# Design review: a nanobody against dihydrofolate reductase

The target was dihydrofolate reductase from Lactobacillaceae.

Target sequence: MLSYVWAEDEKGAIGYQGRLPWHLPADLAHFKAKTMGHPMLMGRKTFESLPGLLPGRQHVVLSTRKLDLPAGVLQLKSEEEVSAWLKEQAGEVCVIGGSSLFALLADQVDKLEVTRIKGIFSADTYMPNLDWAAFALVKSEAHRADGKNKYDYVFETYLRKK

Starting nanobody, numbered sequentially along the chain: QVQLQESGGGLVQAGGSLRLSCAASGRTISTFDMGWYRQAPGKERELVATISWYGSTNYADSVRGRFTIARDNAKNTVYLQMNSLNPEDTAVYYCNALRKGKYEFPEENYWGQGTQVTVSS

Predicted structure:
């Protein structure tokens, strides 16, 4: 099973200068919960933006460049290597970004875990257009802003239609 | 909390070398981007060198080729080797530890108290 896990604002923003455009602790906890125990597939810029290796999750980086990666990080160097590696995976694989990798695998993704953040933020990176008609909303959890979370947000789960 | 303590500053003649150390305590720095900054009297604090949590380095143009940043996560310490010093390198040097706010981690940013480097002609 291939899943996307991301958060976006009302205009599809997902990043600004290598950071999230917002501070939303509930989304950070949700991201951890959705990715824990699963391999994370990501592009080079997403890997470089990490605050370190995330515990309990295998890090898999797609890049054609030769990279000096920490021990335990797997590099895949082509779309063909990604396809071969995905066929060997028995469980769920989470794609966590960036926009190019989301676009690359859009025809293969089975499940979408998106956080909808109410607001429009300054951003330089956006989620690519997905064929939303190919997916059904199966879960929606709406949340209001609170003392720690300054924006309204919705956790949504979509599954690809058969 | 992370506490950062710089050492190794002092007076040195132009053309000389110094090695600064930044010892961290409270938590491991292995997940932090570490950096050295400097501030001369009457000037703004400026970047000197950084080293990411995964080991990638970056240098200000004014120090490239003369200064080397290195990290030793086992000793929880970051170093700045400063060679071919000139009077323009005279400043207070500050250690910085930054953890980017992304995914499950909030942003964290810590500074040391600084160590004086004085380069005489």
């Amino acid at each position: 099973m291939l899943s996307y896990v991301w958060a976006e604002d009302e205009k599809g923003a997902i990043g600004y200068q290598g950071r999230l455009p917002w501070h939303l602790p509930a989304d950070l906890a949700h991201f951890k919960a959705k990715t824990m125990g699963h391999p994370m597939l990501m592009g080079r810029k997403t890997f470089e933006s990490l605050p370190g290796l995330l515990p309990g999750r295998q890090h898999v980086v797609l890049s054609t460049r030769k990279l000096d990666l920490p021990a335990g990080v797997l590099q895949l160097k082509s779309e063909e290597e990604v396809s071969a590696w995905l066929k060997e995976q028995a469980g769920e694989v989470c794609v966590i970004g960036g926009s190019s990798l989301f676009a690359l695998l859009a025809d293969q993704v089975d499940k979408l875990e998106v956080t909808r953040i109410k607001g429009i933020f300054s951003a330089d990176t956006y989620m690519p257009n997905l064929d939303w008609a190919a997916f059904a909303l199966v879960k929606s959890e709406a949340h209001r802003a609170d003392g720690k979370n300054k924006y309204d947000y919705v956790f949504e789960t979509y599954l690809r239609k058969k | 909390q992370v506490q950062l303590q710089e050492s190794g500053g002092g007076l040195v003649q132009a053309g000389g070398s110094l090695r600064l150390s930044c010892a961290a305590s409270g938590r491991t720095i292995s997940t932090f981007d570490m950096g050295w900054y400097r501030q001369a009297p009457g000037k703004e604090r400026e970047l000197v060198a950084t080293i990411s949590w995964y080991g990638s380095t970056n240098y200000a143009d004014s120090v490239r080729g003369r200064f080397t940043i290195a990290r030793d996560n086992a000793k929880n310490t970051v170093y700045l080797q400063m060679n071919s010093l000139n009077p323009e390198d005279t400043a207070v040097y500050y250690c910085n530890a930054l953890r980017k706010g992304k995914y499950e981690f909030p942003e964290e940013n810590y500074w040391g108290q600084g160590t004086q480097v004085t380069v005489s002609s």

The structures and binding effects described here, however plausible, were computed rather than measured.

## CDR3 and its neighbouring loops

The first mutant combined Lys102→Arg and Phe105→Tyr in the binder's CDR3. Lys102 had rested against target Leu20 and Ser49, hydrogen-bonding to the serine, while Phe105 covered target Pro51 and Leu54. Against the running best, here the starting nanobody, the pair was predicted to make a better binder, and both were carried forward. Arg102 kept the leucine contact and the hydrogen bond, Tyr105 kept both partners, and binder Tyr103 lost target Leu54. These similar contacts did not explain the gain or assign it to either replacement.

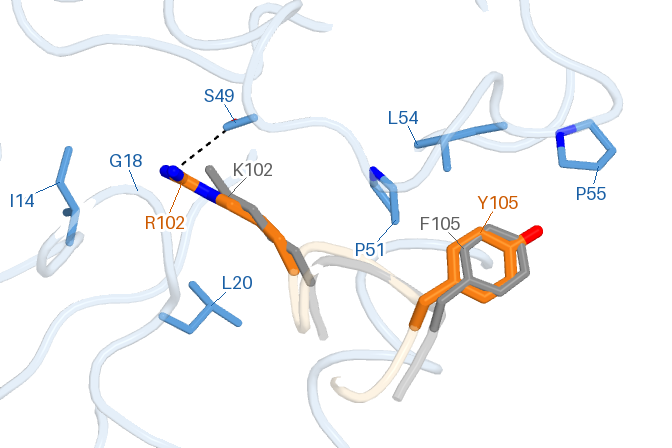
Lys102→Arg and Phe105→Tyr, with old side chains in gray, new ones in orange and target residues, including Leu20, Ser49, Pro51 and Leu54, in blue. Dashes in these pictures mark polar contacts in a single prediction; the text counts only contacts that most of the models share.

Thr31→Ser in CDR1 came with Glu104→Tyr in CDR3. Thr31 had touched target Gly52, while Glu104 lay against target Lys32 and Leu54 and formed a salt bridge with target Arg57. This mutant was expected to bind far less tightly than the running best. It had no reliable pose, and losing the charge pair may have contributed in this background.

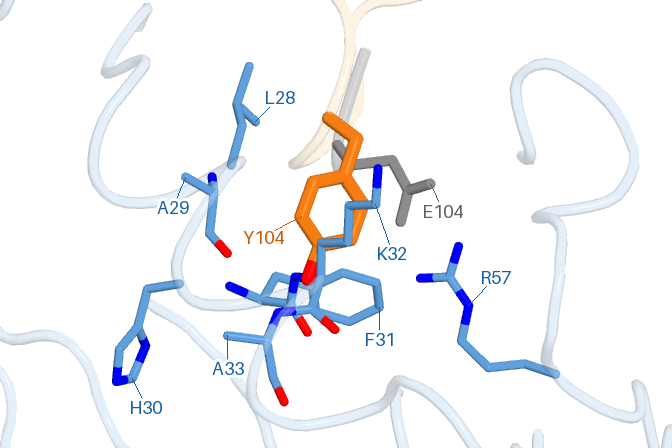
Glu104→Tyr laid onto the earlier pose, near target Leu28, Lys32 and Arg57.

Thr31→Ser and Glu104→Tyr were then joined by Pro106→Gly, at a CDR3 proline that had only grazed target His23 and Leu28. Versus the running best, the triple mutant was modelled as much the weaker binder. Its placement was uncertain, so any freedom glycine gave the loop was apparently not enough to accommodate the other replacements.

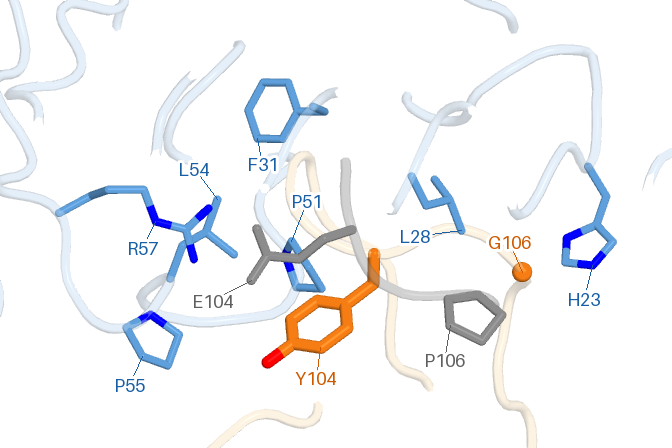
Glu104→Tyr and Pro106→Gly laid onto the earlier pose, with target His23, Leu28, Leu54 and Arg57.

Arg99→Ile, Gly101→Asp and Tyr103→Thr all fell within CDR3. Arg99 had leaned on target Pro51, Gly101 had skimmed target Arg19 and Leu20, and Tyr103 had sat among target Phe31, Thr46, Leu50 and Ile96. Together they were predicted to leave a far poorer binder than the running best. No dependable complex emerged. Threonine probably could not fill the ring's largely hydrophobic pocket, although the other replacements may also have mattered.

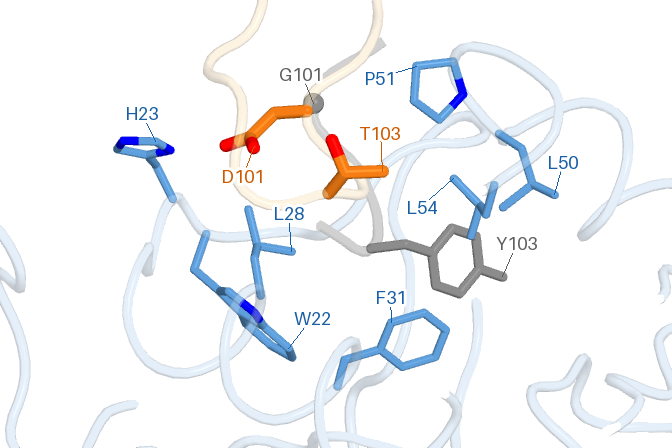
Tyr103→Thr and Gly101→Asp, with target Leu28, Phe31, Leu50 and Pro51.

Trp53→Met in CDR2 was paired with Lys100→Thr in CDR3. Trp53 had nestled against target Phe47, Leu50, Gly52 and Leu53, hydrogen-bonding to the Leu50 backbone. Lys100 had touched target Ser49 and bonded to the backbone of target Glu48. The mutant was expected to bind much less tightly than the running best, and could not be placed with confidence. Methionine lacks the indole's broad face and hydrogen-bond donor, and threonine lacks lysine's reach, so either loss could have been responsible.

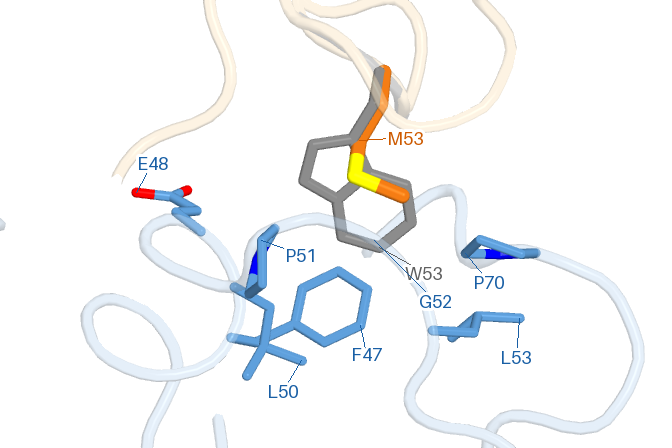
Trp53→Met laid onto the earlier pose, among target Phe47, Leu50, Gly52 and Leu53.

## The interface rim and the C-terminal side of CDR3

Asp33→Asn in CDR1 accompanied Pro106→Gly. Asp33 had made no lasting target contact, and Pro106 only faint ones with target His23 and Leu28. Versus the running best, this was computed to be the weaker binder by a wide margin. It settled into no clear pose, and the sparse original contacts offered no explanation.

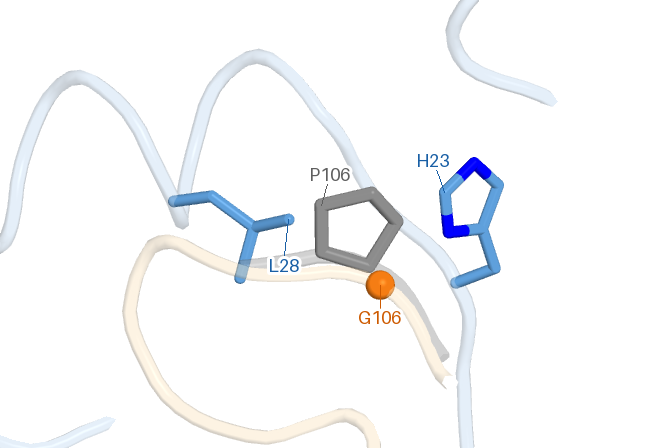
Pro106→Gly beside target His23 and Leu28.

Asp33→Asn was next made alone, removing a charge that had no steady partner on the target. It was predicted to leave a poorer binder than the running best, though less severely than with Pro106→Gly. The pose was again unresolved. The aspartate may have helped organize the binder's own loops, but no target contact accounted for the loss.

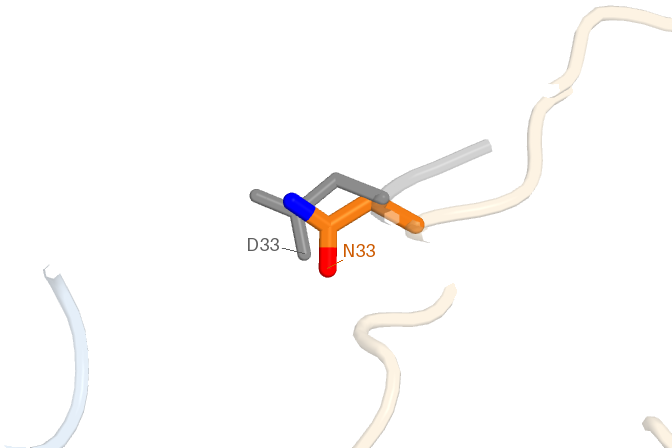
Asp33→Asn, with no target residue near enough to be drawn.

Glu104→Lys reversed the charge of the residue that had touched target Lys32 and Leu54 and paired with target Arg57. This mutant was expected to bind far less tightly than the running best. It yielded no trustworthy pose, plausibly because a positive side chain both broke the salt bridge and faced a positive patch.

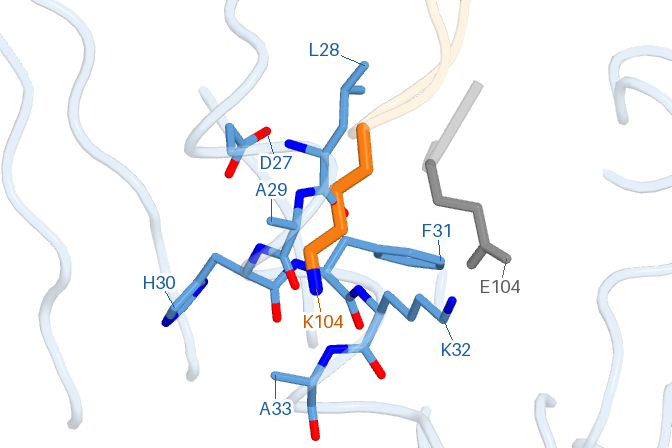
Glu104→Lys laid onto the earlier pose, near target Leu28, Phe31 and Lys32.

Tyr105→Asn put a small polar side chain where a ring had covered target Pro51 and Leu54. Versus the running best, it was modelled as about an equally good binder and was not kept. Asn105 retained the proline contact and lost the leucine, suggesting that the ring contributed little in this arrangement of the loop.

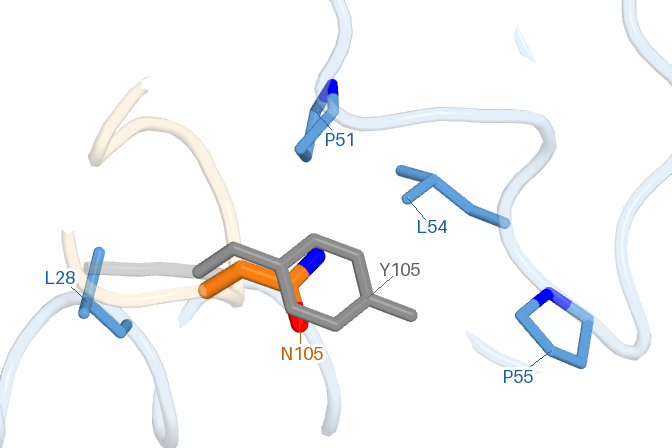
Tyr105→Asn, with target Leu28, Pro51, Leu54 and Pro55.

Phe32→Tyr in CDR1 was combined with Glu104→Tyr and Pro106→Gly. Phe32 had no persistent target contact, Glu104 held the salt bridge to target Arg57, and Pro106 brushed target His23 and Leu28. The set was predicted to give a far poorer binder than the running best. Without a reliable pose, the lost salt bridge could not be separated from the other changes as a cause.

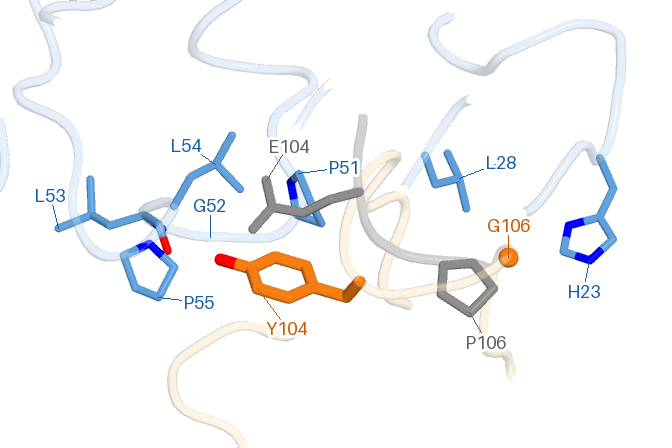
Glu104→Tyr and Pro106→Gly laid onto the earlier pose, with target His23, Leu28, Pro51 and Leu54.

Thr31→Ser and Pro106→Gly were next combined with Ser56→Lys in CDR2. Thr31 had rested on target Gly52, Pro106 had skimmed target His23 and Leu28, and Ser56 had no regular target partner. This mutant was expected to bind more tightly than the running best, and all three replacements were carried forward. The new contacts were light: Ser31 with target Pro51 and Gly52, Lys56 with target Glu48, and Gly106 with target Leu28. Attraction to the glutamate or a more flexible CDR3 may have helped, but neither was established.

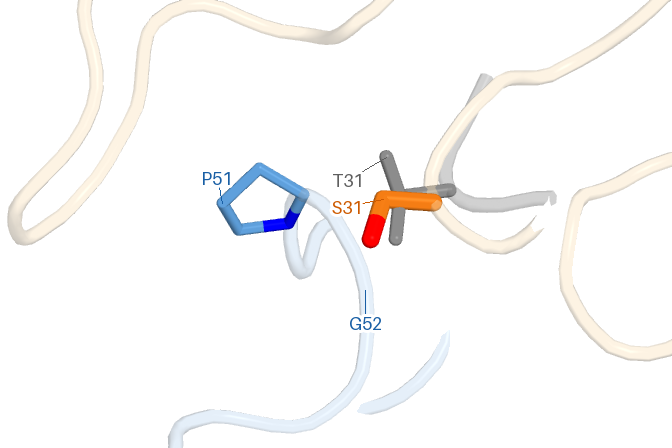
Thr31→Ser beside target Pro51 and Gly52.

Ser31→Tyr enlarged a CDR1 residue that had scarcely reached target Pro51 and Gly52. Versus the running best, it was computed to be a roughly equal binder, and serine stayed. Tyr31 made the same glancing contacts, so this rim position seemed to offer room for a ring but little for it to grip.

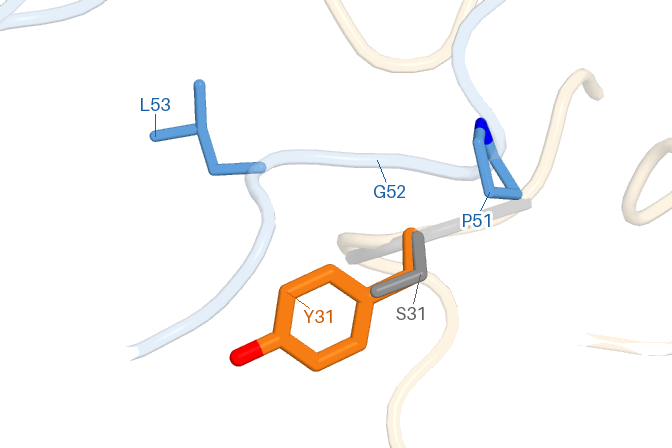
Ser31→Tyr near target Pro51, Gly52 and Leu53.

## The CDR2 aromatics and the centre of CDR3

Trp53→Ile came with Arg99→Trp. Trp53 had occupied the patch around target Phe47 and Leu53 and bonded to the backbone of target Leu50, while Arg99 had touched target Pro51. The replacements were predicted to leave a much poorer binder than the running best. No convincing pose was found. Isoleucine could not supply the indole's hydrogen bond, and Trp99 may have crowded CDR3, but neither was tested alone.

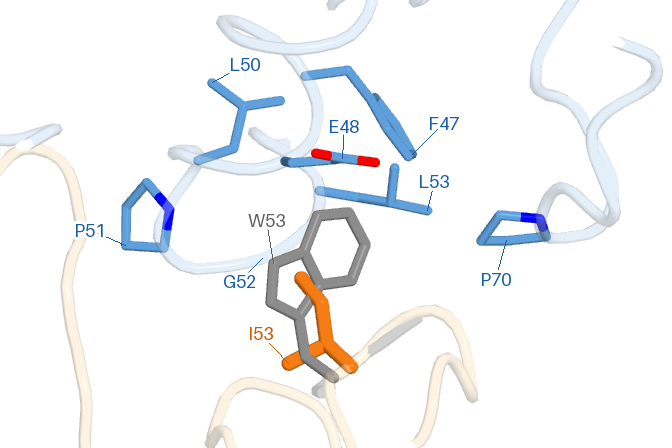
Trp53→Ile laid onto the earlier pose, among target Phe47, Leu50, Gly52 and Leu53.

Glu104→Tyr was then made alone, at the glutamate that still touched target Lys32 and Leu54 and paired with target Arg57. The mutant was expected to bind far more tightly than the running best, and it was carried forward.

Tyr104 lay against target Pro51, and the surrounding loop was rearranged. Binder Tyr105 now met target Leu20, Trp22, His23, Leu24, Pro25 and Leu28, hydrogen-bonding to the Leu24 backbone. Binder Arg102 gained a bond to the backbone of target Ile14 and exchanged its earlier bonds to target Gly18 and Ser49 for backbone-to-backbone ones. Binder Lys100 let go of target Ser49.

Giving up the salt bridge apparently allowed a closer fit across CDR3, but only in this background. The earlier Thr31→Ser, Glu104→Tyr and Pro106→Gly mutant differed solely in lacking Ser56→Lys, so the lysine mattered to this prediction, although its contacts did not show why.

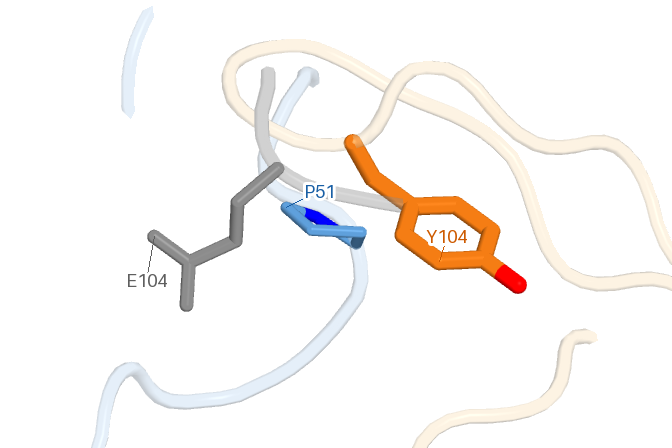
Glu104→Tyr beside target Pro51, with the earlier binder laid onto the mutant's pose.

Tyr103→Asp and Tyr105→Phe altered the flanking rings. Tyr103 had been lodged among target Leu20, Leu28, Phe31 and Leu50, and Tyr105 had lain along target Trp22 to Pro25, bonded to the Leu24 backbone. Versus the running best, this was modelled as a far weaker binder, with no secure pose. Burying a carboxylate among hydrophobic residues would be costly, and phenylalanine lacks the hydrogen-bonding hydroxyl, so both may have contributed.

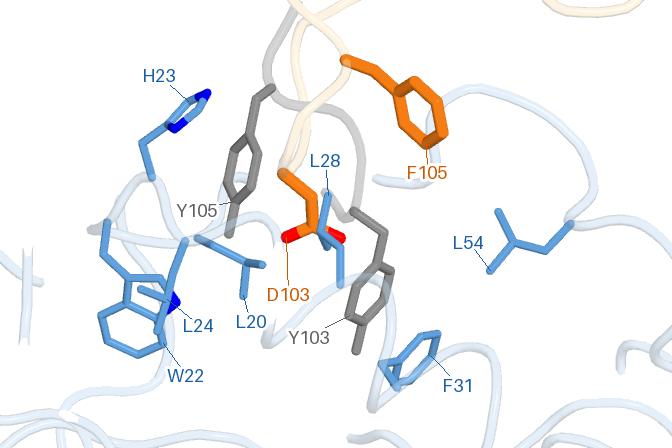
Tyr103→Asp and Tyr105→Phe laid onto the earlier pose, with target Leu20, Trp22, Leu24, Leu28 and Phe31.

Lys100→Arg, Tyr104→Glu and Tyr105→Ile were made together. Lys100 had brushed target Arg19, Leu50 and Pro51, Tyr104 had covered that proline, and Tyr105 had filled the site around target Leu24. They were predicted to leave a far poorer binder than the running best. Arg100 bonded to the backbone of target Glu48, Glu104 regained target Lys32 and Arg57, and Ile105 rested only on target Pro51. Binder Arg102 lost its bonds to target Ile14 and Gly18, and binder Arg99 its bond to target Pro51. CDR3 seemed to have reverted to its earlier arrangement, where the salt bridge did not repay these losses.

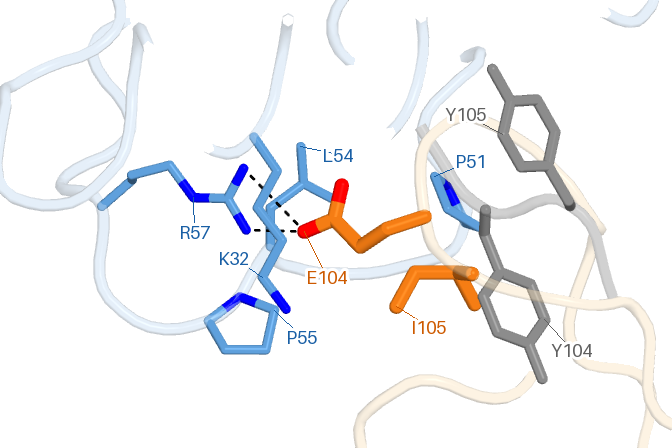
Tyr105→Ile and Tyr104→Glu near target Lys32, Pro51 and Arg57, with the earlier binder laid onto the mutant's pose.

Trp53→Met and Tyr54→Arg replaced adjacent CDR2 rings. Trp53 had contacted target Phe47, Leu50, Gly52 and Leu53, and Tyr54 had met target Phe47, Glu48 and Pro70. The mutant was expected to bind much less tightly than the running best. Its position on the target was unclear, perhaps because flexible chains could not reproduce the rings' flat packing surfaces.

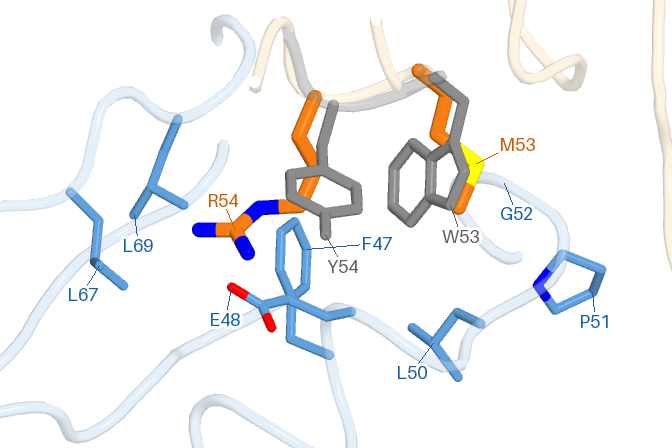
Trp53→Met and Tyr54→Arg laid onto the earlier pose, with target Phe47, Glu48, Leu50 and Gly52.

Gly101→Glu, Tyr103→Thr and Tyr104→Arg changed the centre of CDR3. Gly101 had grazed target Gly18, Arg19, Ser49 and Pro51, Tyr103 had filled the pocket at target Phe31, and Tyr104 had rested on target Pro51. Versus the running best, this was computed to be much the weaker binder. No credible pose resulted, plausibly because aromatic packing was lost while charges entered a confined space.

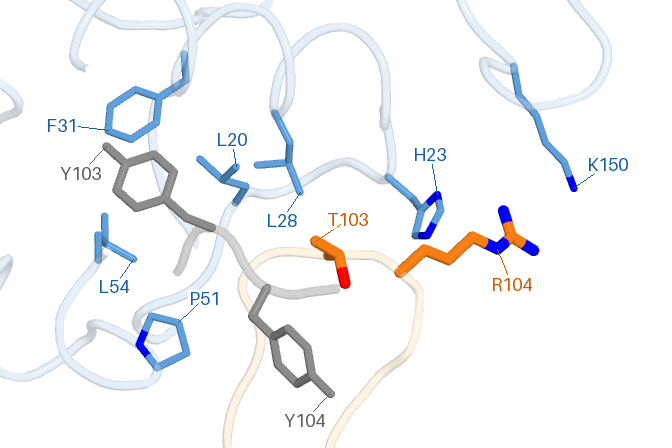
Tyr103→Thr and Tyr104→Arg laid onto the earlier pose, with target Leu20, Leu28, Phe31 and Pro51.

## The interface as a whole

The overall best carried Thr31→Ser, Ser56→Lys, Lys102→Arg, Glu104→Tyr, Phe105→Tyr and Pro106→Gly. It was predicted to bind far better than the starting nanobody, through a confidently modelled interface.

Final sequence: QVQLQESGGGLVQAGGSLRLSCAASGRTISSFDMGWYRQAPGKERELVATISWYGKTNYADSVRGRFTIARDNAKNTVYLQMNSLNPEDTAVYYCNALRKGRYYYGEENYWGQGTQVTVSS

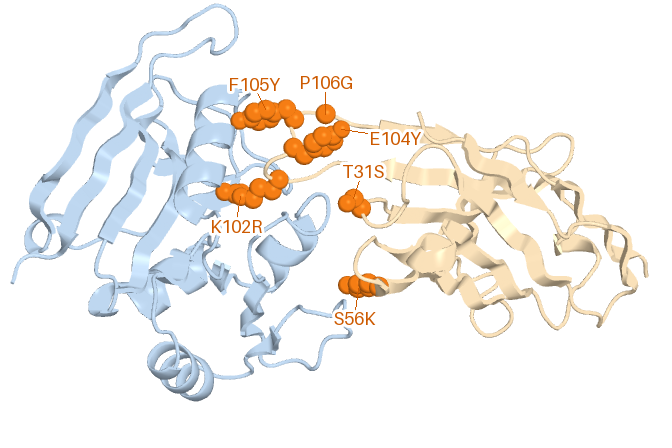
The final complex, with the target in pale blue, the binder in pale orange and side chains that differ from the start as orange spheres.

The predictions favored aromatic side chains on the target's hydrophobic surfaces, secured by hydrogen bonds to its backbone. In CDR2, that meant Trp53 and Tyr54 around target Phe47. In CDR3, it meant Arg102 reaching the backbone of target Ile14, Tyr103 against target Phe31, Tyr104 on target Pro51 and Tyr105 bonded to target Leu24. Binder Arg99 added a bond to target Pro51, while binder Gly106 and Glu107 engaged target Arg19.

They also favored keeping binder Asp33, and keeping Lys56 together with Tyr104 despite the like charge of nearby target Arg44. Binder position 31 tolerated serine or tyrosine. They disfavored positive charge at binder position 104 and, though tested only in combinations, acidic residues at 101 and loss of the rings at 53, 54 or 103.